Biochemist: The target is a C-type lysozyme inhibitor domain-containing protein from Cyanophyceae: MSPLLLVLALMAQASPWWENYDTTESFLCPNRGRVLLERNDSQASLISGGYRSTYFREPSQLPGIRYRNQGRSLILKGDILTLEQLPSRIQCTRTERV

The starting antibody Fv, numbered sequentially along each chain, is: VH: DVQLQESGPSLVKPSQTLSLTCSVTGDSVTKNKSSWIRKFPGNRLEYMGFVNKGGQTAYNPSLKSRISITRDTSKNQYYLDLNSVTTEDTATYYCANKNTKYWGQGTLVTVSA VL: DIVLTQSPATLSVTPGNSVSLSCRASQSIGRKLHWYQQKSHESPRLLIKYALYRNSGIPSRFSGSGSGTDFTLSINSVETEDFGMYFCQQLFSKNSTFGGGTKLEIK

Folding the sequences together gives this model.
């Protein structure tokens, strides 16, 4: 495996199956349907359509709880989850109960 | 709020199996990683293992040939079985869940002949 | 196994003074470290999550810092209810481990 491919594989590494997620939340996203967010104060996994993608907590002075993976961000503020990969932004609304 | 309560014998003889129950209220055992931790005399804490939301288990390597963690979702309980105990297994046993935010009150188990 | 070394083993302090407790990991664990308080005859109480974040209901005099291998729990203006044992826990590996603890006692 080339050094570049090894670096890319490590950066895309999925969350281990033993990760200590303590919060599960459901959101409804425009044109994407329902998504699940599993998170703790270190990382989050977004589950959509059977796919799982993982983001890492980014301490920030900006409002909201922020997780990032490369060019993609999850921003949780109140009942709104923003899925951001500029210039694209999708704002999802928390569903009432899970 | 989530509440956990350990139950089981307080005295077990060497070579026997130690069996404990954690009863959970306020949330489902299928929504959280469920763990067992013990505290030895002298204030040393040892993480024993877990069963996660999907039913997968992992155990402390020092215990893996002797330990089993299982659950019963209909009773909202999970269990610890520790085989072939010795006096060195004397400890206060805790169940904990939700990223070790919630803990039971603990139960002292003494292993003595 | 990831070894967590807590120091000092015992810390004597007069109420009102501030203290810092150390937890050092044998390898980098990022910020996957929790801090607990345990008083006599009680269960552990989660104080600080992931090195930095106070658990709900924890007084603001408790704060955490660090990343990688070196972590600190700070207690600003210790109160009499703060005496007891303090433990760190790493949540990086599949086999989680605890530090040996620091006993905080009245001077």

Structural biologist: The structures and every effect on binding are computed predictions, not measurements.

Biochemist: What happens with light L91A and K94R?

Structural biologist: This mutant underperforms the start by a wide margin in silico. In the starting CDR-L3, light L91 rests against target N20, and light K94 against target W17 and W18. The mutant cannot be placed reliably on the target, so lost packing is only a possible cause.

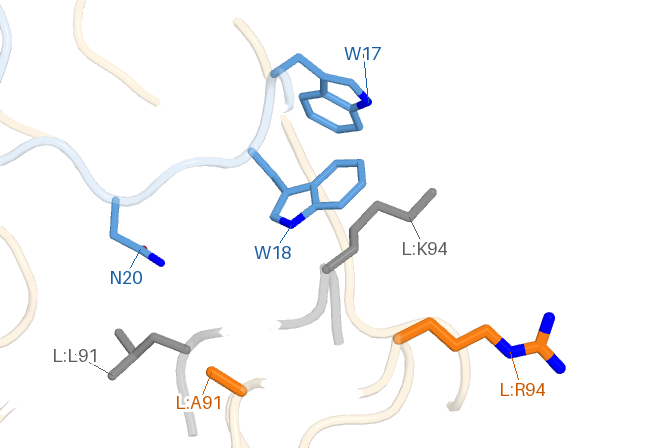
Light K94R and L91A overlaid on the earlier pose near target W17, W18 and N20, with old side chains gray, new ones orange and target residues blue. Dashes in these pictures mark polar contacts in a single prediction; the text goes by what most predictions agree on, which may be fewer bonds.

Biochemist: And heavy V29I with T100Y?

Structural biologist: The pair outperforms the start in silico and becomes the working design. Heavy position 29, in CDR-H1, makes no steady target contact before or after. Heavy T100, in CDR-H3, has none either, while the larger tyrosine just grazes target N20. So little contact hardly explains the gain, and neither mutation can be credited alone.

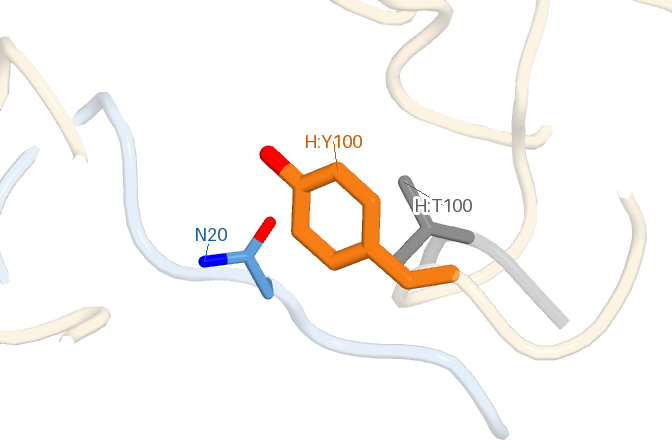
Heavy T100Y beside target N20.

Biochemist: What about heavy K31R and Q56R with light F92Y?

Structural biologist: In silico it is about level with the working design, which stays. Heavy R31 in CDR-H1 newly brushes target V98, heavy R56 in CDR-H2 lies against target W17 as the glutamine does, and light position 92 in CDR-L3 still skims target W18. Heavy N52 gains packing with target W17, without net benefit.

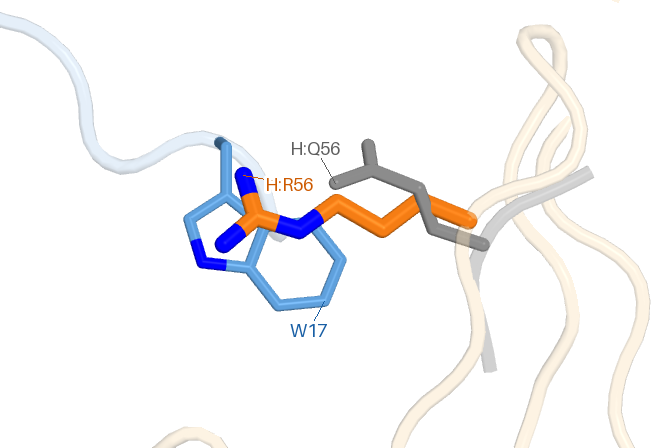
Heavy Q56R beside target W17.

Biochemist: How does heavy Y100W fare with light L91V and K94R?

Structural biologist: It underperforms badly in silico. In the working design, heavy Y100 and light L91 only graze target N20, while light K94 lies along target W17 and W18. No dependable pose emerges for the mutant. Light K94R is again suspect, since a broad guanidinium may not fit where lysine does, but it is not isolated.

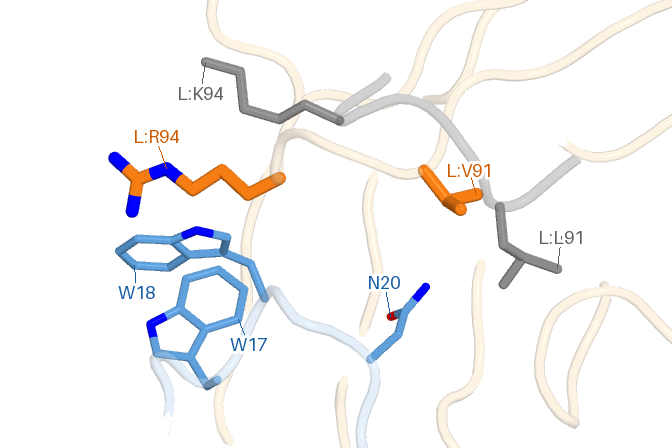
Light K94R and L91V with target W17, W18 and N20.

Biochemist: And heavy Y100R with light Y50W?

Structural biologist: That greatly underperforms the working design in silico. Light Y50, in CDR-L2, hydrogen-bonds to target N40 and nestles against N40, D41 and S42. Tryptophan is bulkier and lacks the hydroxyl, which may not suit this polar loop. However, the mutant's placement is uncertain, and heavy Y100R also adds a charge.

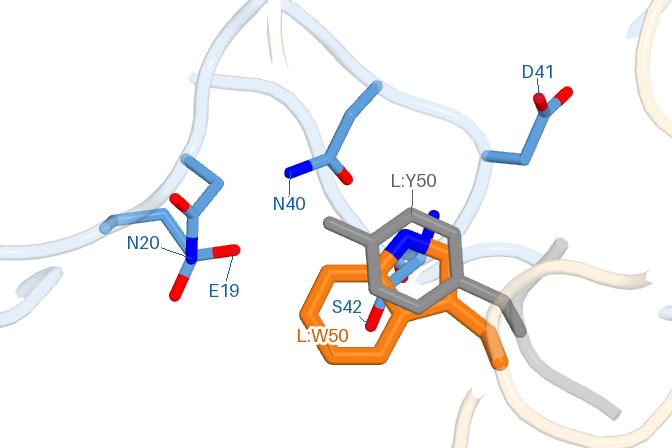
Light Y50W overlaid on the earlier pose near target N40, D41 and S42.

Biochemist: What do light Y50H and K94V do?

Structural biologist: Together they underperform severely in silico, leaving no trustworthy pose. Histidine may be too short to reproduce tyrosine's hydrogen bond to target N40, and valine lacks the long chain that lysine lays against target W17 and W18. Either could matter.

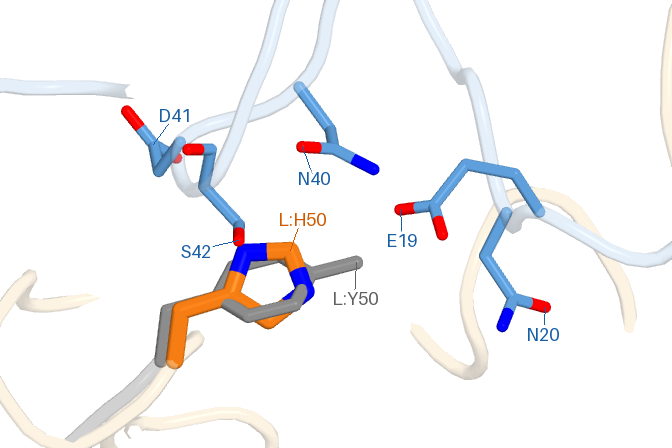
Light Y50H overlaid on the earlier pose near target N40, D41 and S42.

Biochemist: How about heavy F50N, A58M and K98R?

Structural biologist: In silico, the mutant underperforms by a long way. In the working CDR-H2, heavy F50 sits against target W17 and W18, and heavy A58 brushes W17. Heavy K98 in CDR-H3 meets target D22. The new contacts cannot be resolved, though a small polar asparagine seems a poor substitute for a ring beside tryptophans.

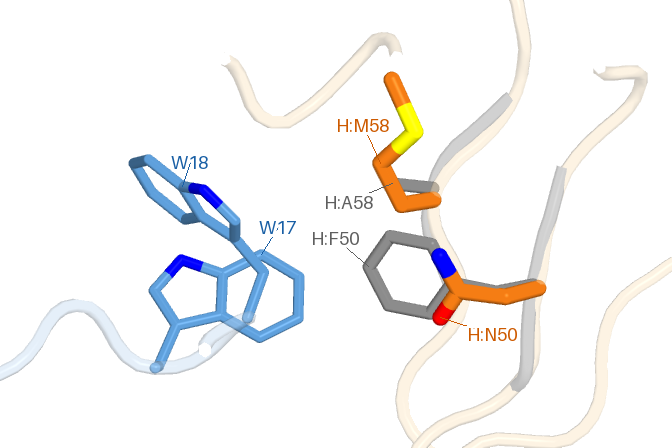
Heavy F50N and A58M overlaid on the earlier pose near target W17 and W18.

Biochemist: And heavy F50I with light Y53E and K94W?

Structural biologist: This combination underperforms sharply in silico, with no reliable placement. Heavy F50 and light K94 both contact target W17 and W18, and both change shape. Light Y53 in CDR-L2 rests against target D41 and R57, where glutamate might be repelled by the aspartate despite the nearby arginine.

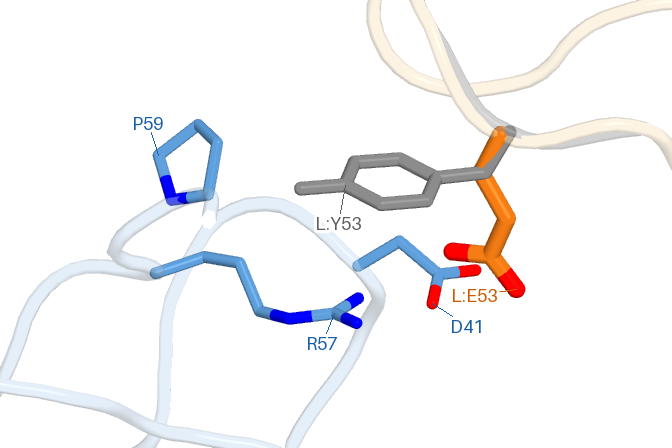
Light Y53E overlaid on the earlier pose near target D41, R57 and P59.

Biochemist: What comes of heavy F50S with light R31N and L91I?

Structural biologist: It underperforms heavily in silico. Heavy S50 loses phenylalanine's contact with target W17 and W18, although heavy K33 picks up packing with W18. In CDR-L1, light R31N trades packing against target P59 for a hydrogen bond to S42, while light I91 still grazes target N20. The missing aromatic ring is a plausible cause.

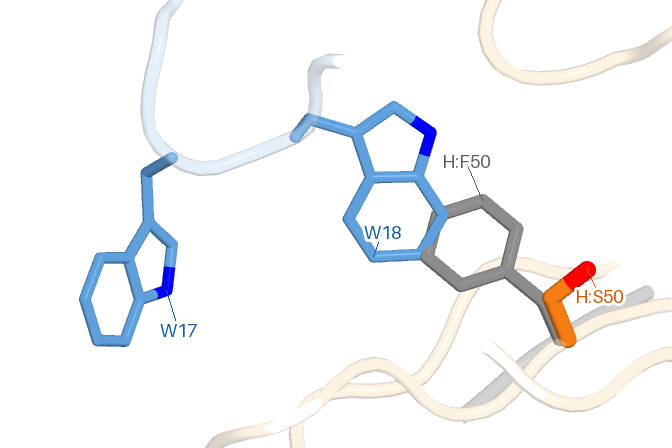
Heavy F50S with target W17 and W18.

Biochemist: And light K32N, Y53F and F92Y?

Structural biologist: These underperform by a large margin in silico. Light K32 in CDR-L1 forms a salt bridge with target E19 and a hydrogen bond to Q43, and the shorter, neutral asparagine keeps neither. Light F53 retains target R57 but not D41, and light Y92 still skims target W18. The pose shifts, and heavy N99 loses target D22. The lysine may be an anchor.

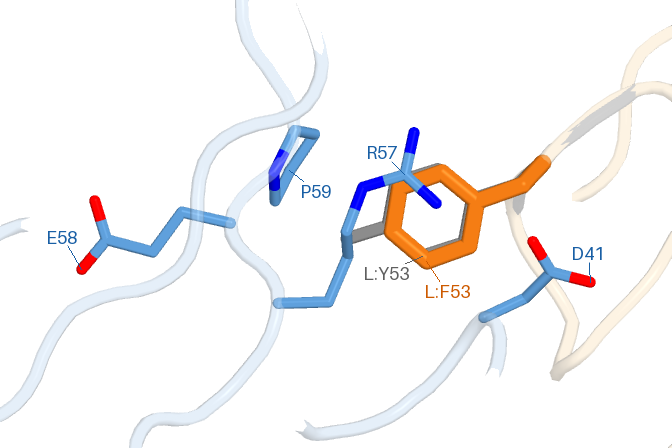
Light Y53F near target D41, R57, E58 and P59, with the old binder overlaid on the new pose.

Biochemist: What about light Y50M, Y53R and S93T?

Structural biologist: The mutant strongly underperforms in silico. It removes the tyrosine rings lying against target N40 to S42 and R57, whereas light S93 in CDR-L3 only brushes target W18. Flexible replacements may fit that surface less well, but the pose is too uncertain to tell.

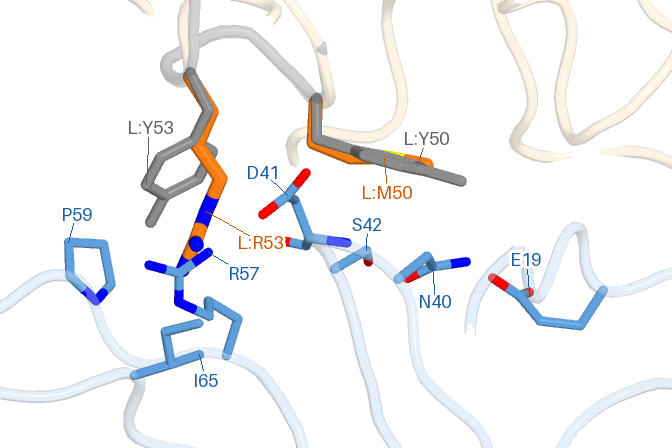
Light Y50M and Y53R overlaid on the earlier pose near target N40, D41, S42 and R57.

Biochemist: How does heavy F50W do with light Y53F?

Structural biologist: It underperforms the working design in silico. Heavy W50 still contacts target W17 and W18, and light F53 still contacts target D41 and R57. The light F92 backbone gains a hydrogen bond to target W18, while heavy K33 loses one to target N20. The larger ring may disturb its neighbours, though these contacts don't settle the cause.

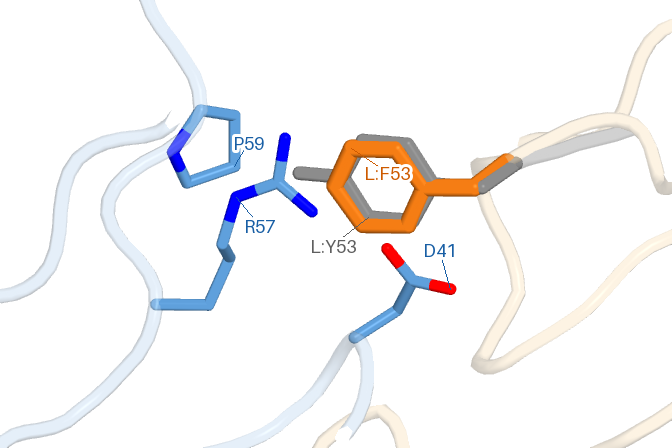
Light Y53F with target D41, R57 and P59.

Biochemist: And heavy K33M and K98G with light Y53F?

Structural biologist: This mutant outperforms the working design in silico, so all three mutations carry forward. In CDR-H1, heavy M33 keeps the packing against target N20 but gives up lysine's hydrogen bonds to N20 and the W18 backbone. Heavy G98 loses contact with target D22, and light F53 keeps target D41 and R57. Heavy N99 now hydrogen-bonds to the side chain of target N20 instead of its backbone, and the light F92 backbone bonds to target W18. Removing two lysines may lower the cost of burying charge, but no mutation is isolated.

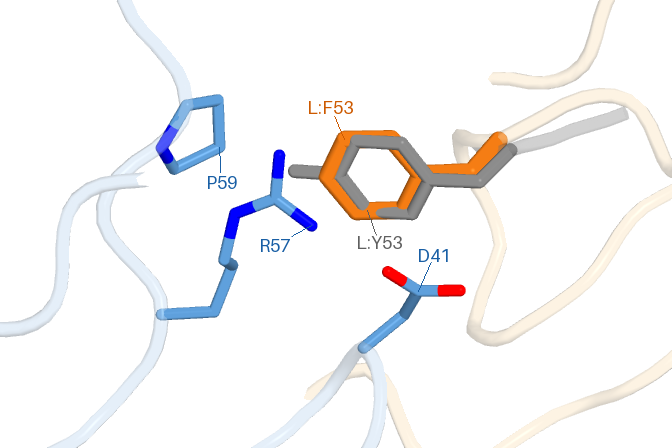
Light Y53F beside target D41, R57 and P59.

Biochemist: What about heavy F50Y and Y100F with light Y50M?

Structural biologist: Against the new working design, it underperforms greatly in silico and has no credible pose. Heavy F50Y adds a hydroxyl to the ring facing target W17 and W18, and heavy Y100F removes one from the ring grazing target N20. Light Y50M discards the tyrosine bonded to target N40, which may again be costly.

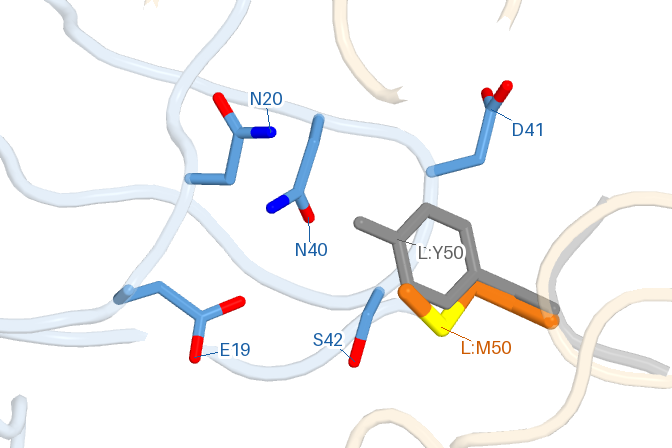
Light Y50M overlaid on the earlier pose near target N40, D41 and S42.

Biochemist: And heavy K31S and M33K with light K32R?

Structural biologist: In silico, that set underperforms by a wide margin. Heavy S31 loses a faint touch on target V98. Heavy K33 keeps the packing against target N20 and regains its bond to the W18 backbone. Light R32 preserves the salt bridge to target E19 and the hydrogen bond to Q43. The contacts don't explain so large a drop.

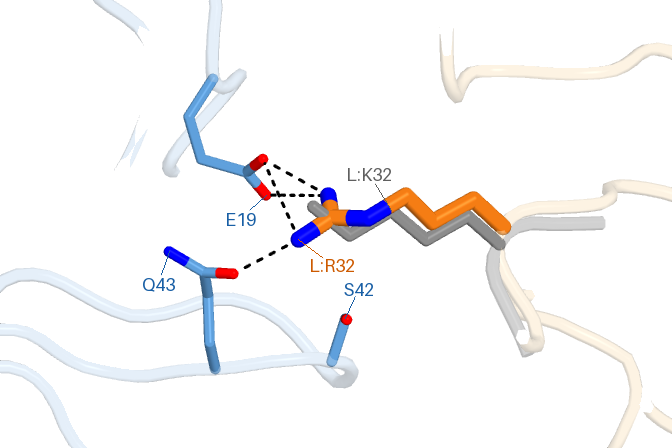
Light K32R with target E19, S42 and Q43.

Biochemist: What happens with heavy N52D and light F92G?

Structural biologist: The pair underperforms severely in silico. Heavy D52 in CDR-H2 packs against target W17, which the asparagine only brushes. Light G92 loses the backbone hydrogen bond to target W18, and light K94 loses target W17. Glycine has the same backbone atoms, so the ring may help by holding CDR-L3 in shape, although the new charge could also hurt.

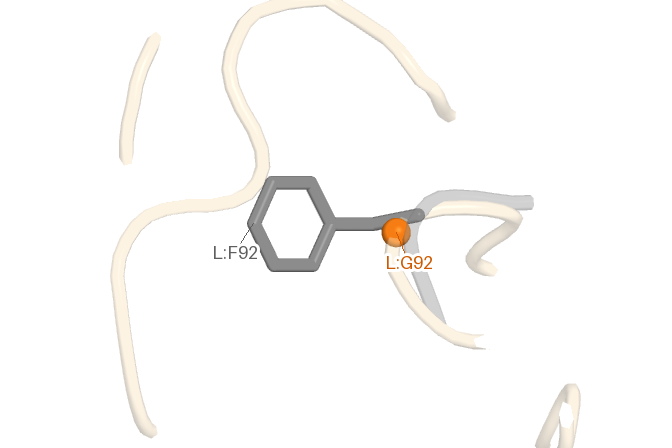
Light F92G, with no target residue close enough to be drawn.

Biochemist: Which design is best overall?

Structural biologist: The one carrying heavy V29I, K33M, K98G and T100Y with light Y53F. It far outperforms the start in silico, and its interface is confidently predicted: VH: DVQLQESGPSLVKPSQTLSLTCSVTGDSITKNMSSWIRKFPGNRLEYMGFVNKGGQTAYNPSLKSRISITRDTSKNQYYLDLNSVTTEDTATYYCANGNYKYWGQGTLVTVSA VL: DIVLTQSPATLSVTPGNSVSLSCRASQSIGRKLHWYQQKSHESPRLLIKYALFRNSGIPSRFSGSGSGTDFTLSINSVETEDFGMYFCQQLFSKNSTFGGGTKLEIK

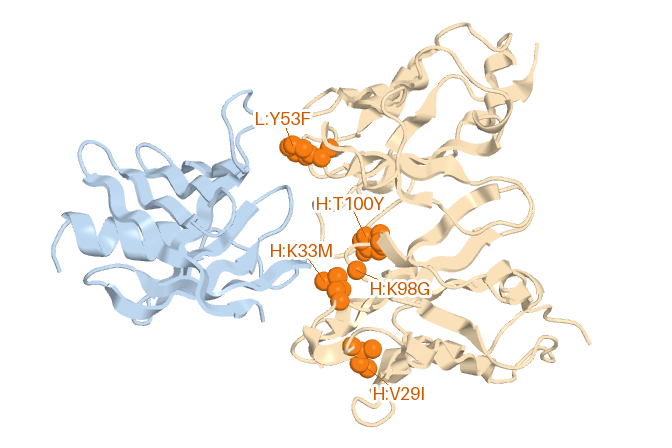
The whole final complex, with the target pale blue, the binder pale orange and side chains that differ from the start as orange spheres.

Biochemist: So what does this target want from a binder?

Structural biologist: The predictions favor packing around target W17 and W18, from the plain aromatic ring of heavy F50 and the long chain of light K94. Heavy Q56 and the backbone of light F92 add to that patch. At target N20, they favor neutral partners: heavy M33 for packing, and heavy N99 for hydrogen bonds to both N20 and D22, flanked by heavy G98 and Y100.

Along target N40 to S42, they favor tyrosine at light 50. A ring at light 53 covers target D41 and R57 and appears not to need a hydroxyl. Positive light K32 and K49 pair with target E19 and D41, respectively. Light R31 and L52 rest against target P59, and heavy K53 hydrogen-bonds to the backbone of target Y21.

The predictions argue against replacing heavy F50 or light K32, Y50 or K94, even with similar residues, and against glycine at light 92. Because every mutant combines mutations, these preferences are inferred from patterns rather than established position by position.